An aspartate on one strand of HspQ, a heat shock protein from Alphaproteobacteria, draws several hydrogen bonds from the starting antibody Fv. A second aspartate lies close by, and the rest of the site mixes glutamates with aromatic and aliphatic side chains. Every structure here is computed, and every effect on binding is a prediction rather than a measurement.

Target: MQFSETKFYIGQIINHKRFNYRGVIIDVDLSYSGTEEWYLKMAKSKPSKEQPWYYVIVNNSEIETYVAESNINIDRTGLPINHPQIYTYFDDLTSEGYILKNNNLT

Starting design: VH: QVQLQESGPGLVAPSQSLSITCTVSGFSLSDGRVNWVRQPPGKGLEWLGMILSNGFTLYNSALKSRLSISKDNSKSQVFLKMNSLHTDDTARYYCARSLILMGYYWGQGTTVTVSS VL: DIVLTQSPASLSASVGETVTITCRASGNLYDYLAWYQQKQGKSPQLLVYYASNLADGVPSRFSGSGSGTQYSLKINSLQPDDFGSYYCQHLGFGYTFGGGTKLEIK

This is the structural model for those sequences.
């Protein structure tokens, strides 16, 4: 039997607990998929590798980041994400977040 | 430990289609991103596209109408297809794993020559 | 789209010299920049990531620096094994490479 153990979903707006930025999830790895070198140098809080790790495009920026599930919360503001790539991935903002484009994946 | 290996046709005629397979090991395609990059002889690197862990694809806008990237997670394979080949598509084709901020882990590349 | 301009396009230098290659971006990269070395007939190899972090196994005579739109790769005490081509790449979206710099040993 297999089930999803992710707390968050693609298109969900989140807030980073440590750095307090908002962003939207564009992809997820079910466990840390990076190198040991990246983890040691870049994952400052050393969160568990054995949890979901999310790819997030960051509000009011042009960046994408890779964050552990334990470091994020649901965004409570409901405000749109300002990012130049938002419409590369998503159509419109809904009450439940952004919806990843379909049939445009080619 | 991470390895990527490209396998392609070598020689292809103009106007035909190119298909290249990237076989990966050392990571799961359901938890990783793979890029395609090409390099014409004696020239620089040109990014072609990427497939995300969730299967979403991104393409070089100049080539988008001719490109298709797909994958089979269970076979650990990523596929590049390019239609309507021209001699200018002659290049060494690479697949590469990427992580944000870390750059690419490259395959060895495979040379494709487009010639009649 | 971000455009990366490398300079110089080609460079000749002697063993033991110090050389600097630059990468100028049309927009802020937020240090999301990598440097690669490519020897004749080989695939590119990562030298530097996140502008200034040296990849594992890369000799300490290589260093990256810069911020914003201006980045540099410096090679101290040039060795015979260092000739080849060098490329910068924007990491944020993974979409663009600089035009390359060919380094030839005198």
């Amino acid at each position: 039997m297999q089930f999803s153990e992710t707390k968050f979903y693609i298109g969900q707006i989140i807030n980073h607990k440590r750095f307090n930025y908002r962003g939207v999830i564009i992809d997820v790895d079910l466990s840390y998929s990076g190198t040991e070198e990246w983890y040691l140098k870049m994952a400052k809080s050393k969160p568990s590798k054995e949890q979901p790790w999310y790819y997030v495009i960051v509000n009011n920026s042009e960046i994408e980041t890779y964050v552990a599930e334990s470091n994020i919360n649901i965004d409570r503001t409901g405000l749109p994400i300002n990012h130049p790539q938002i419409y590369t991935y998503f159509d419109d903002l809904t009450s439940e977040g952004y919806i990843l484009k379909n049939n445009n994946l080619t | 430990q991470v390895q990527l290996q490209e396998s392609g046709p070598g020689l292809v005629a103009p106007s035909q289609s190119l298909s290249i397979t990237c076989t990966v090991s050392g990571f799961s395609l359901s938890d990783g991103r793979v890029n395609w990059v090409r390099q014409p002889p004696g020239k620089g690197l040109e990014w072609l596209g990427m497939i995300l862990s969730n299967g979403f694809t991104l393409y070089n806008s100049a080539l988008k109408s001719r490109l298709s990237i797909s994958k089979d997670n269970s076979k650990s394979q990523v596929f590049l297809k390019m239609n309507s080949l021209h001699t200018d598509d002659t290049a060494r084709y690479y697949c590469a794993r990427s992580l944000i901020l870390m750059g690419y882990y490259w395959g060895q590349g495979t040379t494709v020559t487009v010639s009649s | 789209d971000i455009v990366l301009t490398q300079s110089p396009a080609s460079l000749s230098a002697s063993v033991g010299e110090t050389v600097t290659i630059t990468c100028r971006a049309s927009g802020n990269l937020y240090d999301y920049l990598a440097w690669y070395q490519q020897k004749q007939g080989k695939s590119p190899q990562l030298l530097v990531y996140y502008a200034s972090n040296l990849a594992d196994g890369v000799p300490s005579r290589f260093s990256g620096s810069g911020s914003g739109t201006q980045y540099s790769l410096k090679i101290n005490s040039l060795q015979p094994d260092d000739f080849g081509s060098y490329y910068c790449q924007h990491l944020g979206f993974g979409y663009t490479f600089g035009g390359g710099t060919k380094l030839e040993i005198k």

Numbering runs sequentially along each chain. Binder residues are marked VH or VL, and all others belong to HspQ. The aspartates are Asp27 and Asp29. The baseline is the best design so far, and each trial builds on it.

The first trial pairs VH Asp31Tyr with VH Ser53Thr. VH Asp31 sits against the like-charged Asp29 and hydrogen-bonds to Ser33 and the Leu30 backbone, while VH Ser53 bonds to Asp27 and Asp29. With both present, the binder's hold is predicted to loosen. The threonine keeps its bonds, but the tyrosine only rests on Asp29 and Ser33. The lost bonds may cost more than removing the charge clash gains.

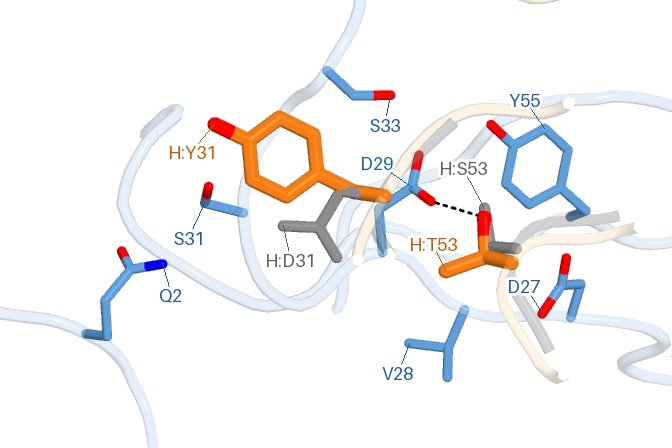
VH Asp31Tyr and VH Ser53Thr near Asp27, Asp29 and Ser33, with old side chains gray, new ones orange and target residues blue. Throughout, dashed lines are the polar contacts of just the one model drawn; the text follows the consensus of the predictions, so the two can differ.

VH Ser53Asn changes the same partner of the two aspartates, alongside VH Tyr104Phe, which has no steady target contact. The computed binding call is a gain, and the pair enters the baseline. The asparagine keeps both bonds and adds packing on Asp27, a possible source of the gain. The phenylalanine makes no steady contact either, though an indirect effect cannot be excluded.

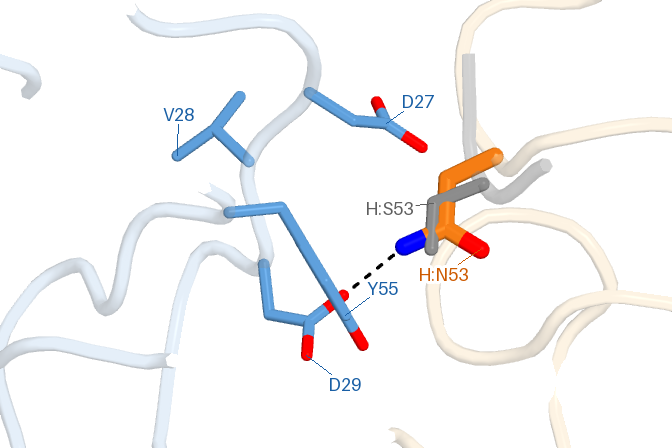
VH Ser53Asn beside Asp27, Val28 and Asp29.

VH Asn53Tyr replaces that asparagine, and VH Ile100Phe replaces a CDR-H3 residue lying on Tyr55, Glu64, Thr65 and Tyr66. Together they appear to disfavor binding strongly in the prediction. The phenylalanine keeps those contacts and reaches Trp38, but the tyrosine touches only Val28, and neighboring VH Asn54 loses its bonds to Ile26 and Asp27. Disruption of this CDR-H2 network is the likely cause.

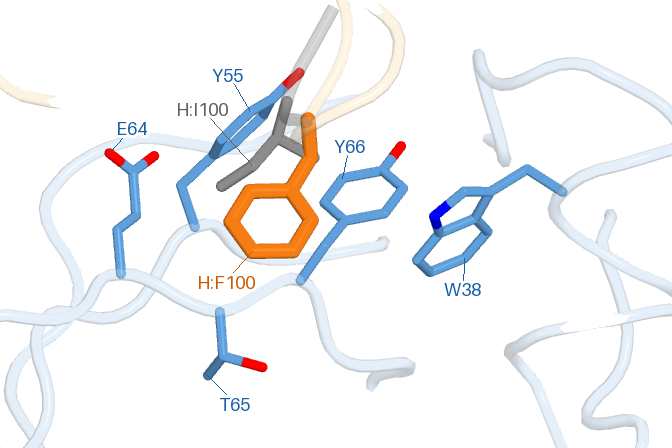
VH Ile100Phe among Trp38, Tyr55, Glu64 and Tyr66.

VH Leu52Phe and VL Tyr30Lys alter a leucine resting on Asp27 and a tyrosine covering Glu62 and Ile63. The binder is predicted to end up binding worse. The phenylalanine adds Ile26 and Tyr89, while the lysine keeps only Ile63 and forms no salt bridge. Either crowding in CDR-H2 or the lost cover on Glu62 could be responsible.

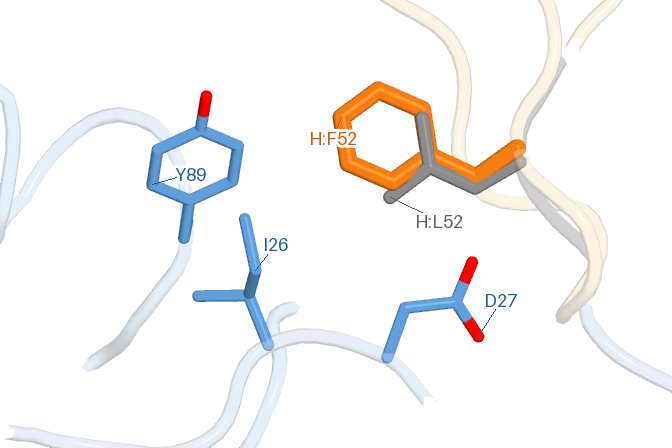
VH Leu52Phe near Ile26, Asp27 and Tyr89.

VH Leu52Tyr revisits the leucine on Asp27, with VH Gly55Gln at a position lacking steady contact. Given these substitutions, the modelled hold loosens sharply. The tyrosine bonds to Tyr89 and the glutamine grazes Asn104 and Leu105, but VH Asn54 loses a bond to Asp27 and VH Leu58 leaves Tyr89. The ring may displace its neighbors, or the loop may need glycine's flexibility.

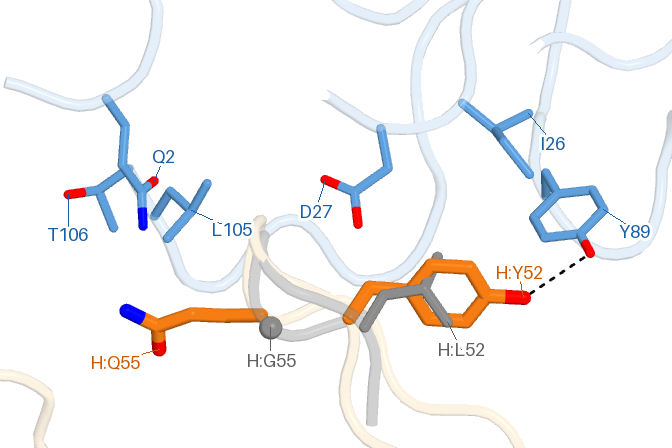
VH Leu52Tyr and VH Gly55Gln near Asp27, Tyr89 and Leu105.

VH Arg33Lys comes with VH Ile100Leu. The arginine lies on Tyr55 and forms a salt bridge with Glu64, and the isoleucine spans Tyr55 and Glu64 through Tyr66. The predicted result is a large loss. No reliable pose emerges, so contacts cannot explain it. Lysine keeps the charge but lacks arginine's flat, multiply bonding tip, which may matter here.

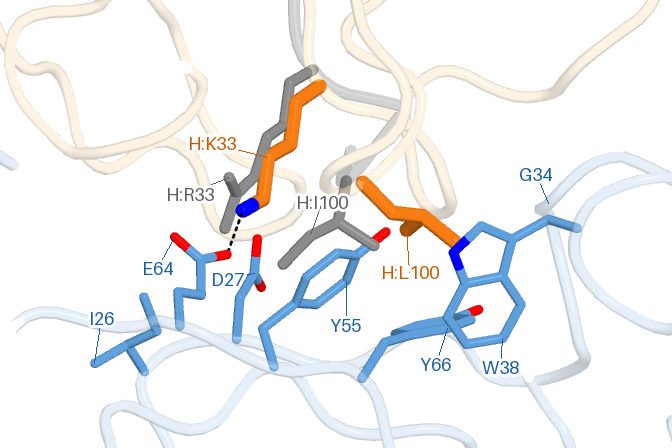
VH Arg33Lys and VH Ile100Leu near Tyr55, Glu64 and Tyr66.

VH Ile100Pro changes the same isoleucine, while VL Tyr32Arg replaces a residue that touches Ile63 and bonds to the Glu64 backbone. Taken together, they appear to favor computed binding, and both join the baseline. The proline contacts just Tyr55 and Tyr66, and the arginine reproduces the tyrosine's interactions. Contacts do not explain the gain, but a stiffer CDR-H3 or positive charge near an acidic stretch might.

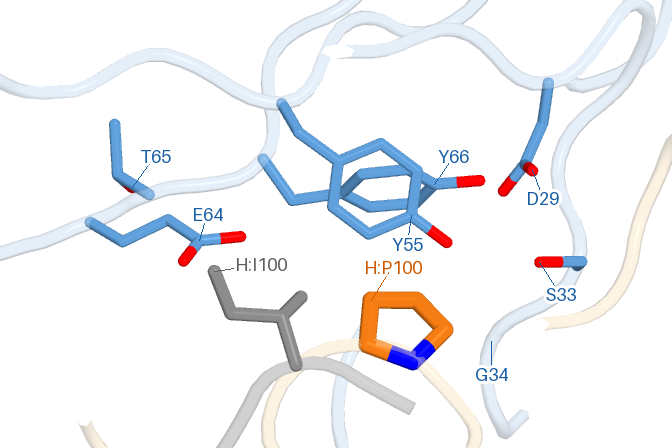
VH Ile100Pro near Tyr55, Glu64 and Tyr66.

VH Asn53Ser restores the serine facing Asp27 and Asp29. It accompanies VH Asn54Ile, whose asparagine touches Ile10 and bonds to Asp27 and the Ile26 backbone. The binder ends up with better predicted binding, and both are carried forward. The isoleucine gives up side-chain hydrogen bonds but keeps the backbone bond to Asp27 and packs against Phe3 as well as Ile10. Covering this hydrophobic patch plausibly helps, although the serine's share is unknown.

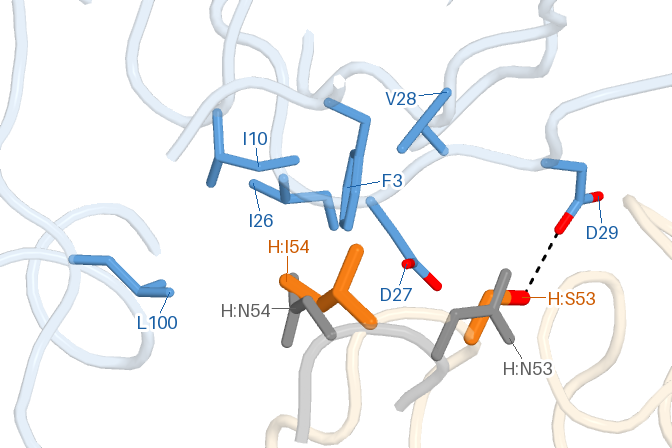
VH Asn53Ser and VH Asn54Ile near Phe3, Ile10, Asp27 and Asp29.

VH Ser30Lys changes a residue that grazes Val28 and Asp29, and VH Ser53Asp changes the serine bonded to both aspartates. With this pair, the hold is expected to weaken greatly. The lysine stays marginal, while the new aspartate loses the Asp29 bond and sits close to both carboxylates. Charge repulsion is the likely reason.

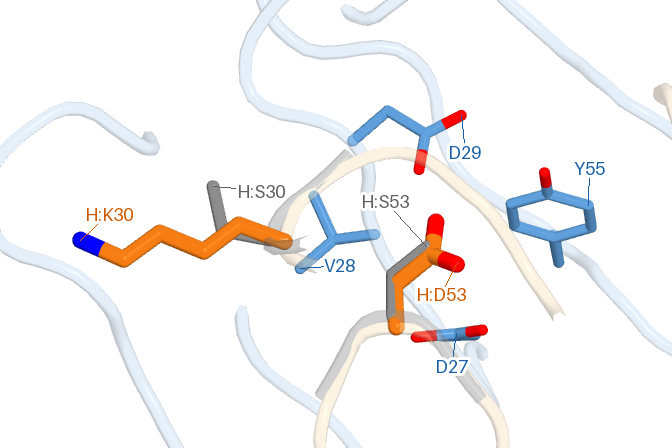
VH Ser30Lys and VH Ser53Asp near Asp27, Val28 and Asp29.

VH Asp31Asn neutralizes the residue lying on Asp29 and bonded to Leu30, while VH Ser53Thr again alters the partner of both aspartates. The computed call is essentially no change, so the baseline stays. The asparagine bonds to Leu30 and Ser31, and the threonine keeps the serine's bonds while touching Val28. Threonine thus seems tolerable, which points to the tyrosine as the first trial's problem, though the baselines differ.

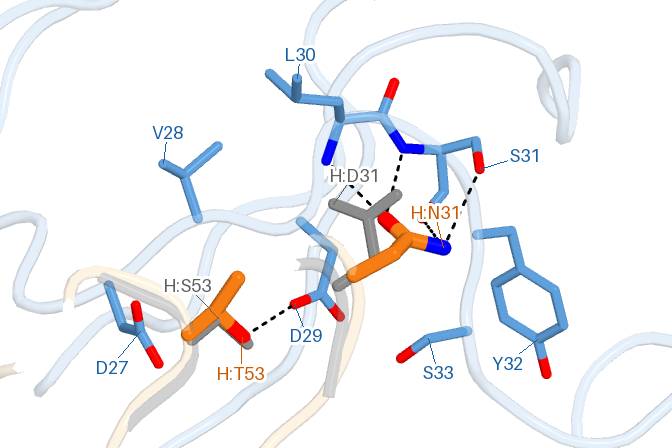
VH Asp31Asn and VH Ser53Thr near Asp27, Asp29, Leu30 and Ser31.

VH Gly32Leu and VH Leu52Val replace a glycine grazing Asp29 and the leucine on Asp27. In combination they appear to disfavor modelled binding. The new leucine makes only glancing contact and the valine stays on Asp27, but VH Leu101 leaves Trp38 and VH Met102 leaves Thr35. Bulk in place of glycine may shift the neighboring loop.

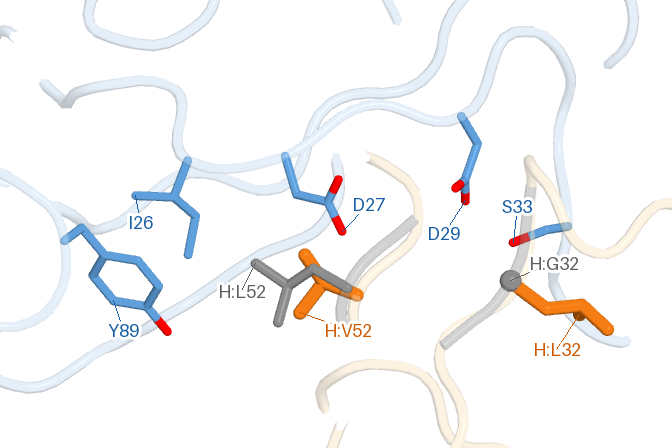
VH Gly32Leu and VH Leu52Val near Asp27, Asp29 and Ser33.

VH Ser53Arg puts a positive charge where serine bonds to the aspartates, and VH Leu58Phe enlarges a residue resting on Tyr89. Here the binder is predicted to bind far worse. The phenylalanine adds Thr88 and the arginine forms a salt bridge with Asp27, but the Asp29 bond disappears and VH Arg33 loses its packing on Asp27. Complementary charge probably cannot make up for excess size at this position.

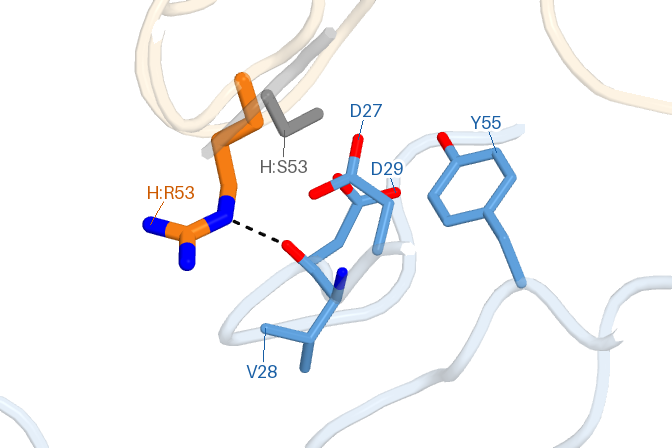
VH Ser53Arg near Asp27, Val28 and Asp29.

VH Gly32Arg returns to the glycine by Asp29, with VL Tyr50Phe at a residue touching Met42. Once both are in place, the predicted hold loosens. The phenylalanine keeps Met42, and the arginine lies on Ser33 without pairing with Asp29. The contacts show no clear cause, but this and the leucine trial both fit a preference for glycine.

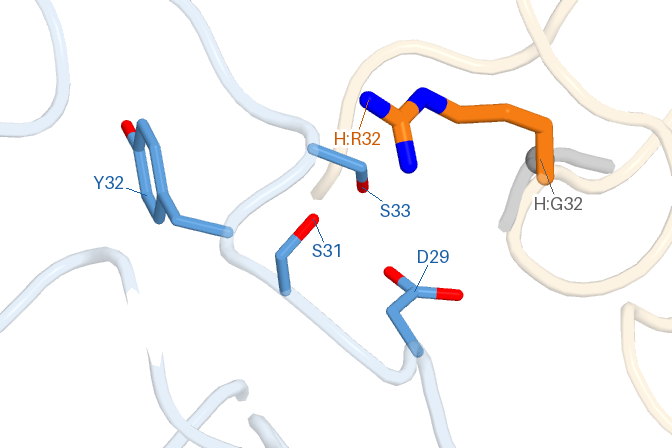
VH Gly32Arg near Asp29, Ser31 and Ser33.

VH Thr57Ile changes a residue without steady contact, and VH Leu101Phe changes one lying on Trp38. The modelled verdict is about even, and neither is kept. The isoleucine bonds through its backbone to Asn104 and touches Thr106, while the phenylalanine holds Trp38 and adds Thr65. The contacts near the target's C-terminus may be too mobile to count for much.

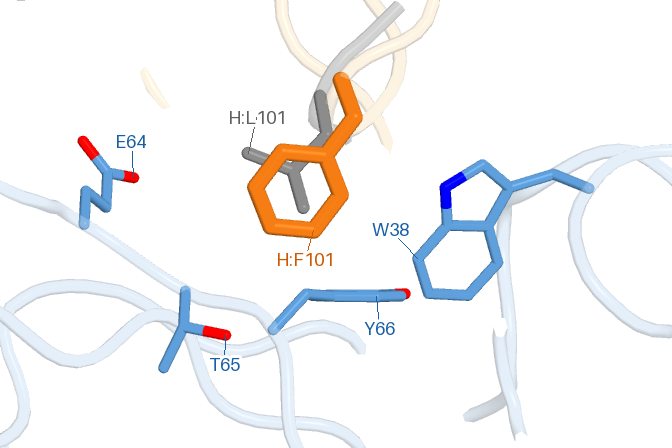
VH Leu101Phe near Trp38, Thr65 and Tyr66.

VH Ile54Thr and VH Phe56Glu replace the isoleucine on Phe3, Ile10 and Asp27 and the ring on Tyr89, Leu100 and Lys101. Jointly they appear to disfavor predicted binding heavily. The threonine gains a bond to Asp27 but loses Phe3, and the glutamate retains only Leu100. Lost hydrophobic packing and another negative charge near an acidic site probably both contribute.

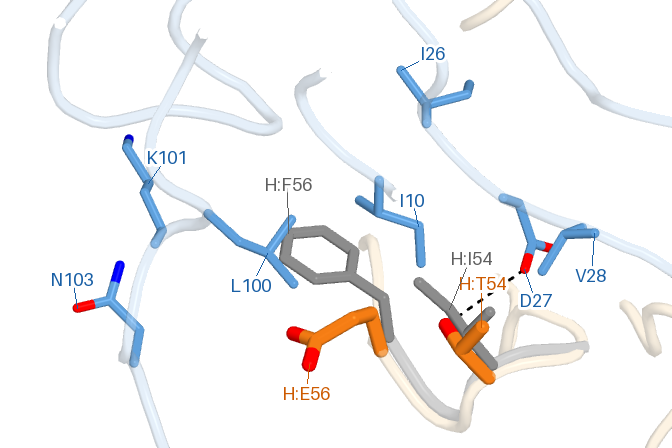
VH Ile54Thr and VH Phe56Glu near Ile10, Asp27, Leu100 and Lys101.

VH Tyr105Leu, which has no steady target contact, is paired with VL Tyr30Arg over Glu62 and Ile63. The binder is expected to bind about as well as before, and the baseline stands. The leucine makes no steady contact. The arginine keeps both neighbors and forms a salt bridge with Glu62, while VL Tyr50 leaves Met42. These changes may cancel, or the bridge may be worth little in water.

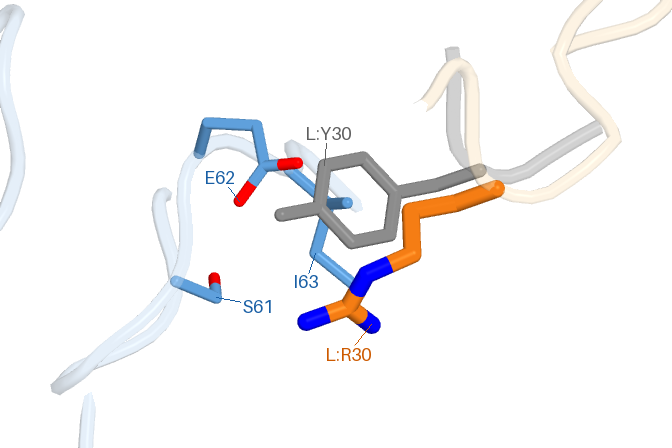
VL Tyr30Arg beside Glu62 and Ile63.

VH Arg33Ser removes an arginine that now bridges both Asp27 and Glu64, and VH Ser53Tyr replaces the serine bonded to Asp27 and Asp29. With these substitutions, the computed hold is far looser. No dependable pose remains to interpret, but changing that arginine and placing this tyrosine have each featured in a large loss before.

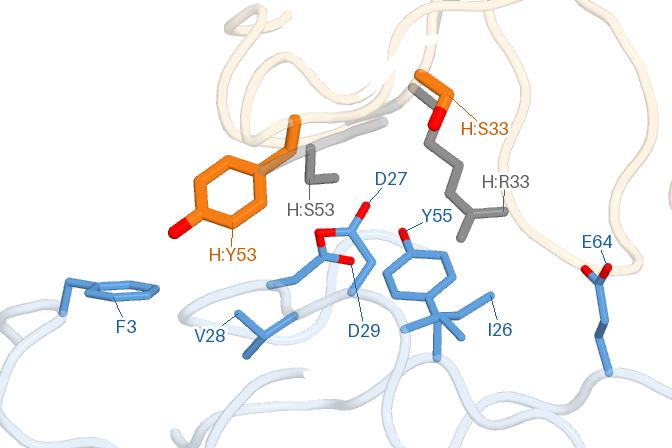
VH Arg33Ser and VH Ser53Tyr near Asp27, Asp29, Tyr55 and Glu64.

The best design comes from the eighth trial and carries VH Asn54Ile, VH Ile100Pro, VH Tyr104Phe and VL Tyr32Arg. It is predicted to bind far better than the start, with a confidently modelled interface.

Final design: VH: QVQLQESGPGLVAPSQSLSITCTVSGFSLSDGRVNWVRQPPGKGLEWLGMILSIGFTLYNSALKSRLSISKDNSKSQVFLKMNSLHTDDTARYYCARSLPLMGFYWGQGTTVTVSS VL: DIVLTQSPASLSASVGETVTITCRASGNLYDRLAWYQQKQGKSPQLLVYYASNLADGVPSRFSGSGSGTQYSLKINSLQPDDFGSYYCQHLGFGYTFGGGTKLEIK

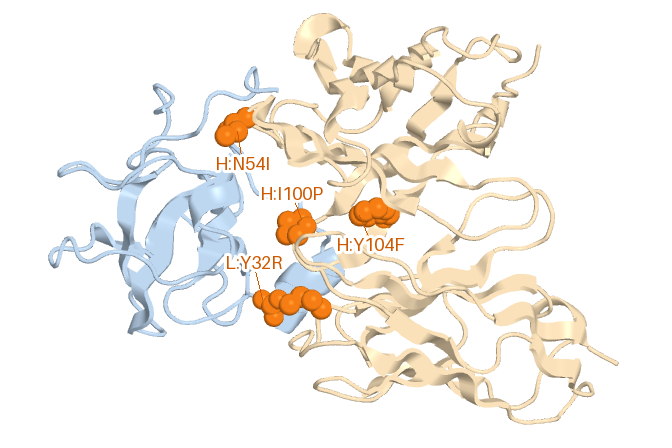
The final complex, with HspQ pale blue, the binder pale orange and side chains that differ from the start as orange spheres.

For HspQ, the predictions favor a small, neutral hydrogen-bonding residue at VH position 53 facing Asp27 and Asp29, and arginine at VH position 33 between Asp27 and Glu64. Beside these, they favor hydrophobic cover: VH Ile54 on Phe3 and Ile10, VH Phe56 on Tyr89 and Leu100, and leucine or phenylalanine at VH position 101 on Trp38. VH Pro100 against Tyr55 and Tyr66 does well together with VL Arg32 at Ile63 and Glu64.

They argue against bulky or charged residues at VH position 53, against polar replacements at VH positions 54 and 56 together, and against replacing VH Gly32 or VH Leu52. Extra contacts and salt bridges are no guarantee of a predicted gain. Since every substitution comes in a pair, these preferences for individual positions remain inferences.